Student: Which surface of the target does the binder cover? The target is a phage tail protein from Alphaproteobacteria: MTETATLRARLRALETAKYALLAGEAVASVSHDGKSVSYSRGDLAAINAGIAEIKAQLGMGRRRAVGVRFG
The starting design is a 93-residue minibinder: SNERKRIFLRIITRKLRKTFRRFGKKISEKKIDRFAEELYELFADDDADRESFAIIFLEYFGDDDDEEIDEVFVALYRDYMEAKREVEELENQ

The predicted pose of the binder on its target:
């Protein structure tokens, strides 16, 4: 399994948990490496931060002002 | 029955078009029809839960980076629940 495939699976699991909570679930669980973490609606900010971190690791949407290099 | 499906699809498709128009989202009629069919399958599944709706939403809109996408989700979920309730009320008359 590639690191990219692992990150994409984790991203989708967090997104599924987020939207289940937005749909009214009291608790949503995410599994990783045989461990389960439960989230509630009070955790939405943390879930969003985790989603943003994974997207940054995948190279999605990161803002930065760097010099342009073409090679 | 086919009547149950026909009624649900009519109700949900109208609600979806209104919601997408309200948010200014350009969604093809083909994509709306496919999403509506998936929502009917969800409605017909007695074991389905809120996570099941979230999974379908992400299949169709998971790559949408719209800043309003969370509000769109909430509105679409409300549309689904209203359509489900309307059909169920008709059946319980």
């Amino acid at each position: 399994m590639t690191e990219t495939a692992t990150l994409r699976a984790r991203l989708r699991a967090l997104e599924t948990a987020k939207y289940a909570l937005l749909a009214g679930e009291a608790v949503a669980s995410v599994s990783h490496d045989g461990k389960s973490v439960s989230y509630s609606r009070g955790d939405l900010a943390a879930i969003n931060a985790g989603i943003a971190e994974i997207k940054a690791q995948l190279g999605m949407g990161r803002r930065r002002a760097v010099g342009v290099r073409f090679g | 029955s086919n009547e149950r499906k026909r009624i649900f699809l009519r109700i949900i498709t109208r609600k979806l078009r209104k919601t997408f128009r309200r948010f200014g989202k350009k969604i093809s009629e083909k994509k709306i029809d496919r999403f509506a069919e998936e929502l009917y399958e969800l409605f017909a599944d007695d074991d389905a839960d809120r996570e099941s709706f979230a999974i379908i939403f992400l299949e169709y809109f998971g790559d949408d980076d719209d800043e309003e996408i969370d509000e769109v989700f909430v509105a679409l979920y409300r549309d689904y629940m209203e359509a489900k309730r309307e059909v169920e009320e008709l059946e319980n008359q």

Tutor: Mainly a helical face running from target Arg12 to Ala23, with Tyr19 in the middle, and the loop just beyond. The binder's third and fourth helices lie against it. Every structure and outcome here is computed, so treat the effects on binding as plausible estimates rather than measurements.

Student: What does p.Ile55Ala/p.Ile69Tyr do to the binder?

Tutor: The predicted effect is negative. Ile55 grazes target Thr16, whereas Ala55 grazes target Arg12, and position 69 only brushes target Tyr19 with either side chain. Such faint contacts don't explain the loss.

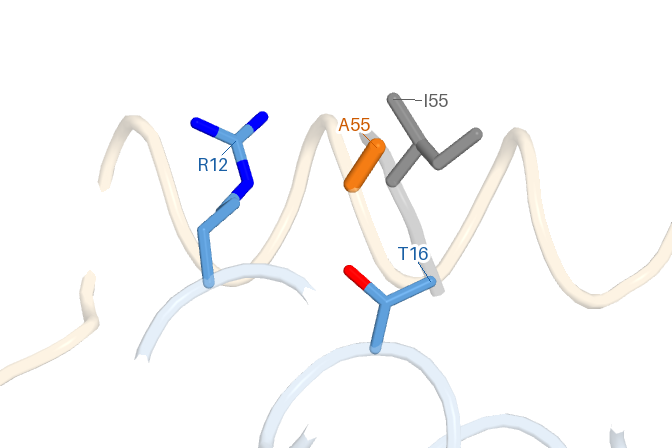
p.Ile55Ala near target Arg12 and Thr16, with the old side chain gray, the new one orange and target residues blue. Throughout, dashed lines are the polar contacts of just the one model drawn; the description keeps to bonds found in a majority of the models.

Student: And p.Asp63Glu/p.Tyr77Phe?

Tutor: Predicted affinity rises, making this the best design so far. Loop position 63 trades a glancing contact with target Arg12 for one with Met60. Phe77 rests on target Ala23, as the tyrosine did. Shedding a hydroxyl may suit that nonpolar spot, though either substitution could be responsible.

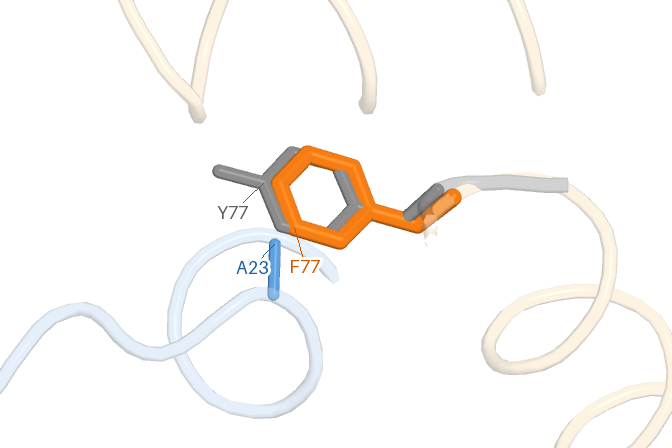
p.Tyr77Phe beside target Ala23.

Student: How does p.Arg50Trp/p.Leu58Phe/p.Glu59Leu/p.Phe77Leu fare?

Tutor: It comes out far behind in the prediction, with no reliable placement on the target. Beforehand, Arg50 hydrogen-bonds to the backbone of target Ala23, Leu58 nestles against target Arg12, Glu15, Thr16 and Tyr19, Glu59 skims Arg12, and Phe77 covers Ala23. With all of these altered, no single cause stands out.

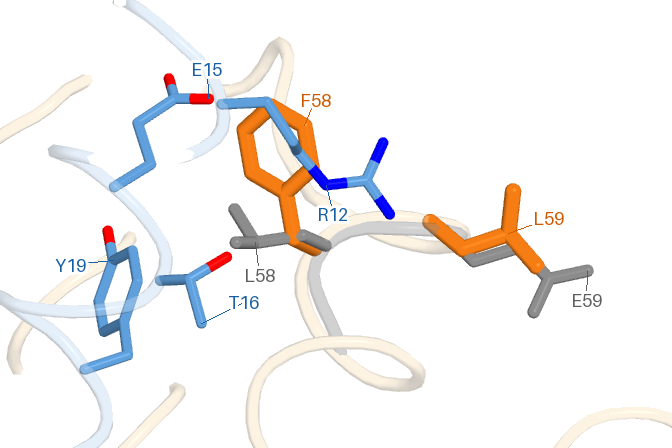
p.Leu58Phe and p.Glu59Leu laid onto the earlier design's pose, with target Arg12, Glu15, Thr16 and Tyr19.

Student: What about p.Ile27Val/p.Ile69Arg?

Tutor: It is inferior by the score. Position 27 has no lasting target contact either way. Where Ile69 hardly reached target Tyr19, Arg69 hydrogen-bonds to it and forms a salt bridge with target Glu15. However, binder Arg50 loses its bond to the target's Ala23 backbone, so the new contacts may come at the expense of established ones.

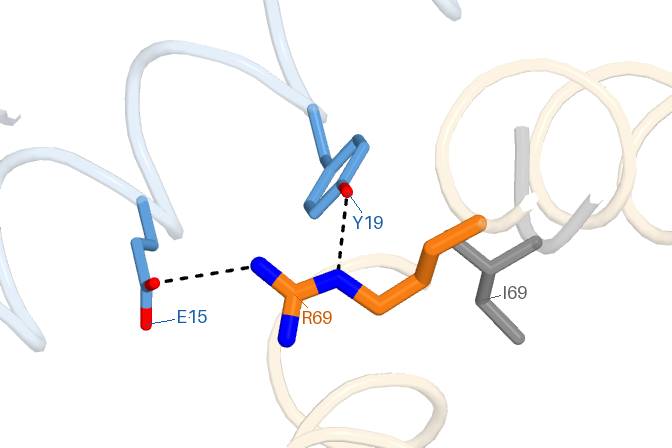
p.Ile69Arg with target Glu15 and Tyr19.

Student: What happens with p.Glu51Asp/p.Leu58Ile/p.Glu63Asp/p.Phe73Tyr?

Tutor: Predicted affinity falls sharply, and the binder's position becomes uncertain. Glu51 had leaned on target Thr16, Leu58 on the middle of that helix, and Phe73 on target Tyr19, Leu22 and Ala23, while Glu63 was peripheral. Even conservative swaps alter reach, branching or polarity, and any of those might spoil the fit.

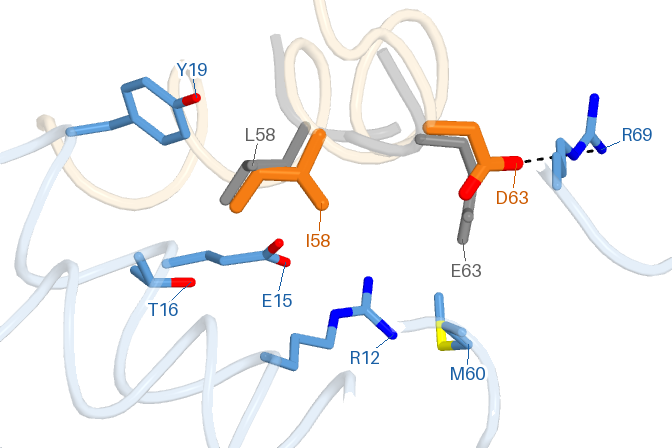
p.Leu58Ile and p.Glu63Asp with target Arg12, Glu15, Thr16, Tyr19, Met60 and Arg69.

Student: Suppose we take just p.Leu58Phe/p.Phe77Leu.

Tutor: The predicted effect is strongly negative, and no dependable complex emerges. A ring might crowd the space Leu58 fills beside target Tyr19, or leucine might cover target Ala23 less well than Phe77.

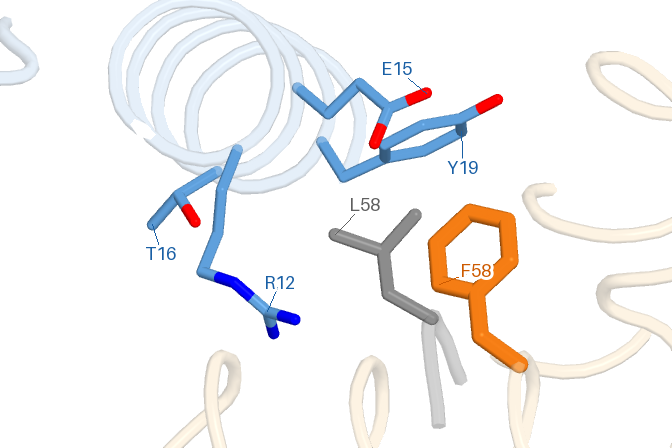
p.Leu58Phe among target Arg12, Glu15, Thr16 and Tyr19.

Student: And the pair p.Glu59Leu/p.Phe77Leu?

Tutor: This too lands far behind in the prediction, without a settled pose. It removes an acid near target Arg12 and the ring over target Ala23. Leu77 recurs in these losses, which makes it a suspect, but it never appears alone.

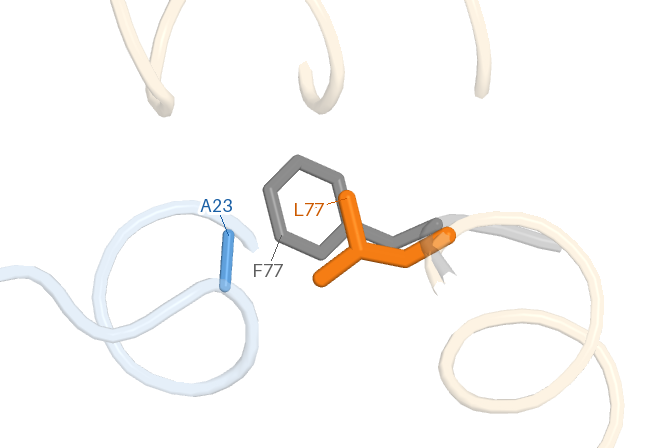
p.Phe77Leu beside target Ala23.

Student: How about p.Glu63Asp/p.Phe73Tyr?

Tutor: It is far inferior by the score, with no trustworthy docking. Position 63 only skims target Met60, and the starting design docks with aspartate there, so Tyr73 is the likelier cause. Its hydroxyl may be hard to accommodate against target Tyr19, Leu22 and Ala23.

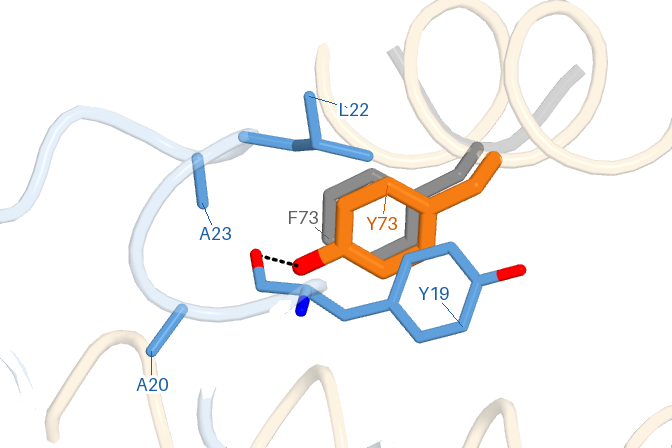
p.Phe73Tyr with target Tyr19, Ala20, Leu22 and Ala23.

Student: What comes of p.Ile27Val/p.Asp49Thr/p.Arg50Asn/p.Glu59Asp?

Tutor: It comes out ahead in the prediction and becomes the best design so far. Thr49 removes a negative charge near target Glu25. Asn50 keeps the hydrogen bond to the target's Ala23 backbone, and Asp59 makes a salt bridge with target Arg12, which the glutamate only grazed. Val27 stays clear of the target, while binder Glu51 gains a backbone hydrogen bond with Glu25. Better charge matching is a plausible reason, but no substitution is isolated.

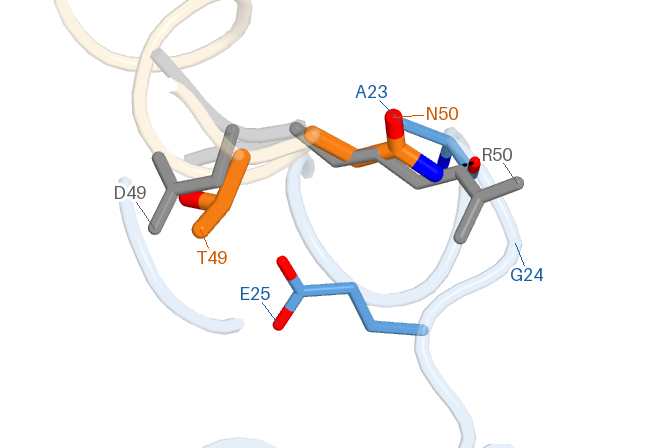
p.Arg50Asn and p.Asp49Thr near target Ala23, Gly24 and Glu25.

Student: From there, what does p.Glu38Asp/p.Phe57Tyr do?

Tutor: Predicted affinity drops steeply. Position 38 makes no stable target contact before or after, and Tyr57 lies against target Tyr19 just as Phe57 did. Burying a hydroxyl could be costly, but the contacts themselves offer no explanation.

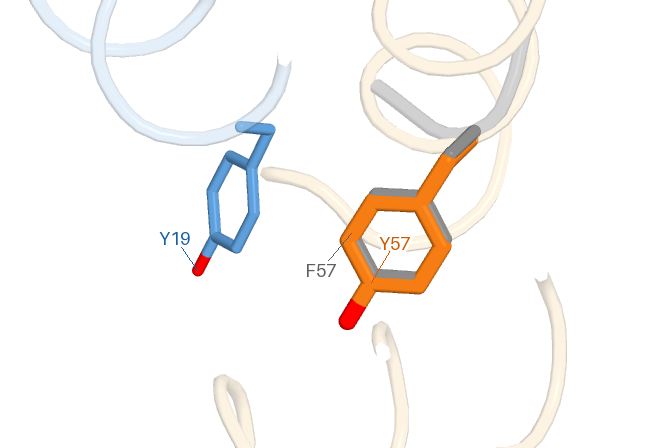
p.Phe57Tyr against target Tyr19.

Student: And p.Asp59Val/p.Phe73Val?

Tutor: The predicted effect is heavily negative, leaving no credible binding position. Valine cannot replace Asp59's salt bridge with target Arg12, and it is probably too small to span target Tyr19, Leu22 and Ala23 as Phe73 does.

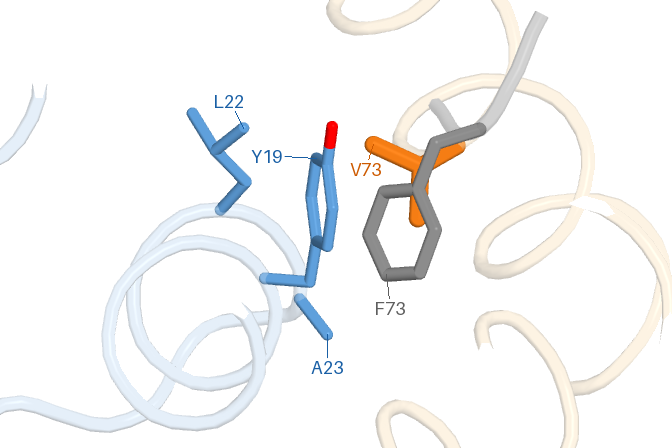
p.Phe73Val with target Tyr19, Leu22 and Ala23.

Student: What about p.Asn50Leu/p.Phe73Trp?

Tutor: That mutant falls far behind in the prediction and cannot be placed with confidence. Leucine lacks the amide with which Asn50 can bond to the target's Ala23 backbone, and tryptophan may be too bulky for Phe73's niche by target Leu22.

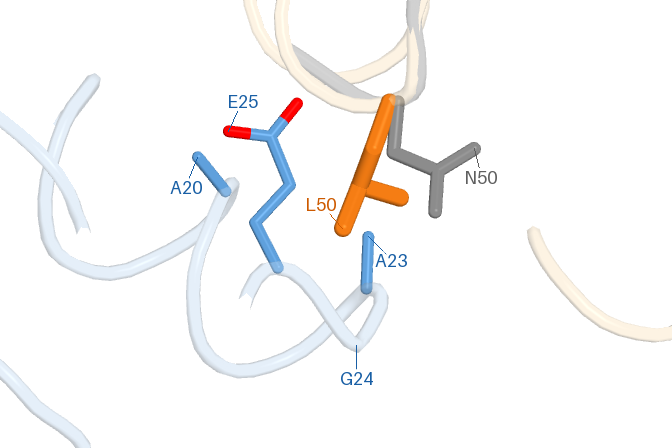
p.Asn50Leu laid onto the earlier design's pose, with target Ala20, Ala23, Gly24 and Glu25.

Student: How does p.Phe57Tyr/p.Phe73Glu turn out?

Tutor: Far inferior by the score, and its pose is unresolved. Both phenylalanines had pressed against target Tyr19. Putting a hydroxyl on one and replacing the other with a charge probably makes this patch too polar.

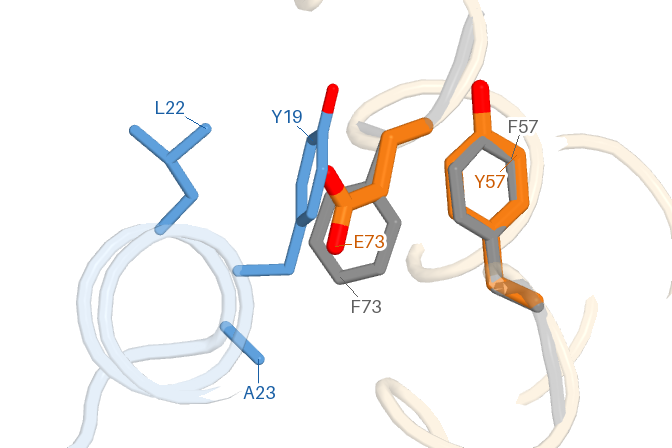
p.Phe73Glu and p.Phe57Tyr laid onto the earlier design's pose, with target Tyr19, Leu22 and Ala23.

Student: What does p.Asn50Asp/p.Glu51Val/p.Leu58Val/p.Phe77Leu give?

Tutor: Predicted affinity falls. Asp50 loses the hydrogen bond to target Ala23 and brings a negative charge close to target Glu25. Val51 touches Glu25 but gives up the backbone bond and the packing against target Thr16 and Ala20. The shorter Val58 keeps target Glu15 and Tyr19 but lets go of Arg12 and Thr16. Leu77 still sits on Ala23, so leucine there does not by itself rule out docking.

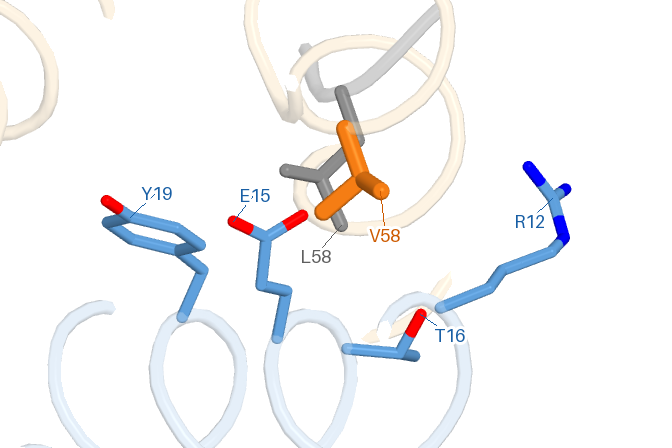
p.Leu58Val with target Arg12, Glu15, Thr16 and Tyr19.

Student: And p.Leu58Thr/p.Asp70Asn?

Tutor: The predicted effect is negative, and large. Smaller and more polar, Thr58 only brushes the target residues that leucine fitted against. Asn70 stays on target Leu22, but the salt bridge with target Lys18 becomes a hydrogen bond, and the bond to target Tyr19 disappears. Both changes plausibly contribute.

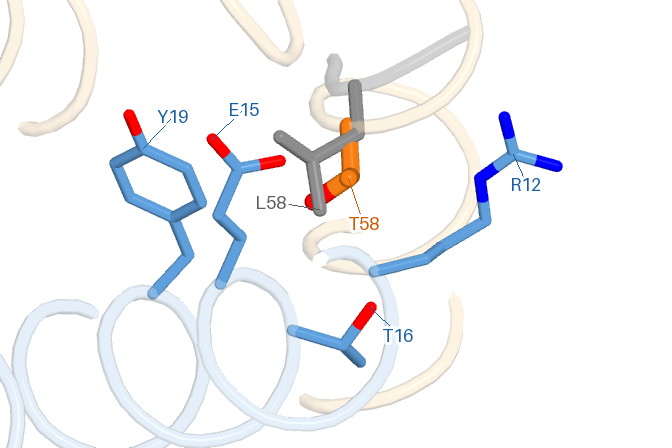
p.Leu58Thr with target Arg12, Glu15, Thr16 and Tyr19.

Student: What happens with p.Glu51Arg/p.Asp59Pro?

Tutor: It trails by a wide margin in the prediction. Arg51 keeps the glutamate's contacts and adds a salt bridge with target Glu25. Pro59, though, loses the bridge to target Arg12, and binder Leu58 slips off that arginine too. Proline tends to distort helices, which may outweigh anything Arg51 offers.

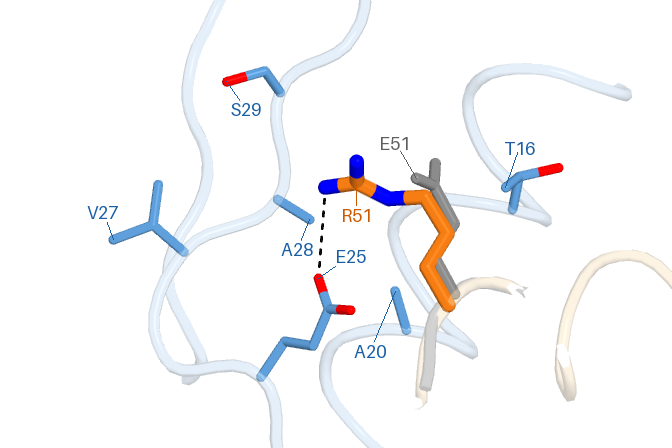
p.Glu51Arg with target Thr16, Ala20, Glu25, Val27, Ala28 and Ser29.

Student: How does p.Glu51Lys/p.Asp64Ile fare?

Tutor: It is superior by the score and is carried forward. Lys51 retains the packing against target Thr16 and Ala20 and the backbone bond with Glu25. Its charge may suit that acidic neighbour, although no salt bridge appears. Asp64 had no persistent contact, but Ile64 meets target Phe70, near the target's C-terminus. Binder Phe20 and Lys25 also close on that ring, and binder Lys26 pairs its backbone with target Val68. Capturing this tail may explain the gain, though the two substitutions cannot be separated.

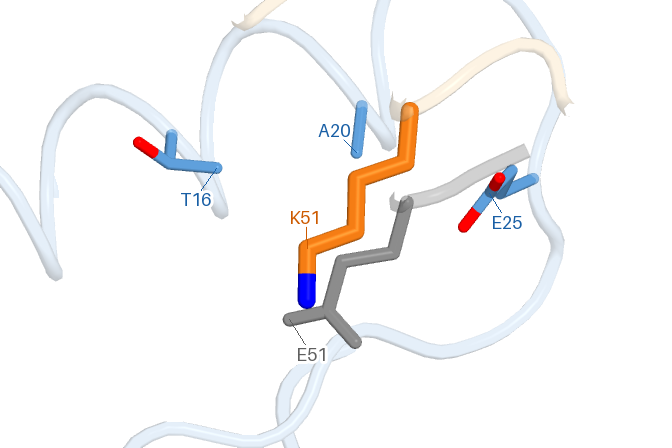
p.Glu51Lys with target Thr16, Ala20 and Glu25.

Student: Which design is best overall?

Tutor: That one, which comes out far ahead of the start in the prediction and has a confidently modelled interface. It carries p.Ile27Val/p.Asp49Thr/p.Arg50Asn/p.Glu51Lys/p.Glu59Asp/p.Asp63Glu/p.Asp64Ile/p.Tyr77Phe.
Its sequence is: SNERKRIFLRIITRKLRKTFRRFGKKVSEKKIDRFAEELYELFADDDATNKSFAIIFLDYFGEIDDEEIDEVFVALFRDYMEAKREVEELENQ

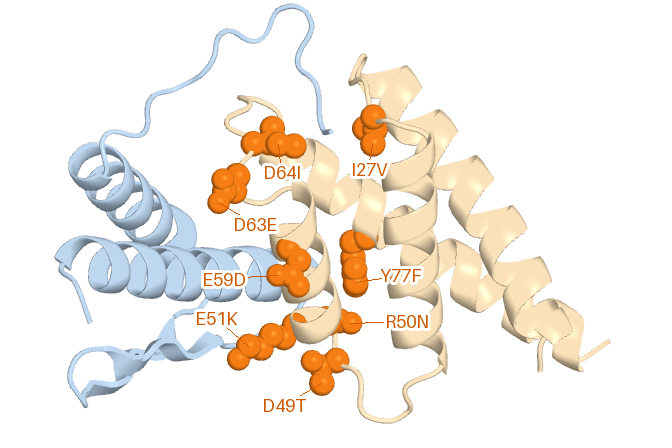
The whole final complex, with the target pale blue, the binder pale orange and side chains that differ from the start as orange spheres.

Student: So what does this target want from a binder?

Tutor: The predictions favor a snug nonpolar centre: binder Ala54, Phe57, Leu58 and Phe73 around target Tyr19, with Phe77 over target Ala23. Around it, they favor binder Asp59 facing target Arg12, Asp70 facing target Lys18, a hydrogen-bond donor such as Asn50 for the target's Ala23 backbone, and Lys51 reaching along target Thr16 and Ala20. The best design also surrounds target Phe70 with nonpolar side chains, including binder Phe20, Val27, Phe61, Ile64, Ile69 and Val72, and holds the tail through backbone hydrogen bonds.

As these substitutions all come in groups, the cautions are inferences. The predictions argue against resizing, reshaping or adding polarity at binder positions 57, 58 and 73, placing acids near target Glu25, putting proline in the third helix, and gaining a salt bridge at the cost of existing contacts.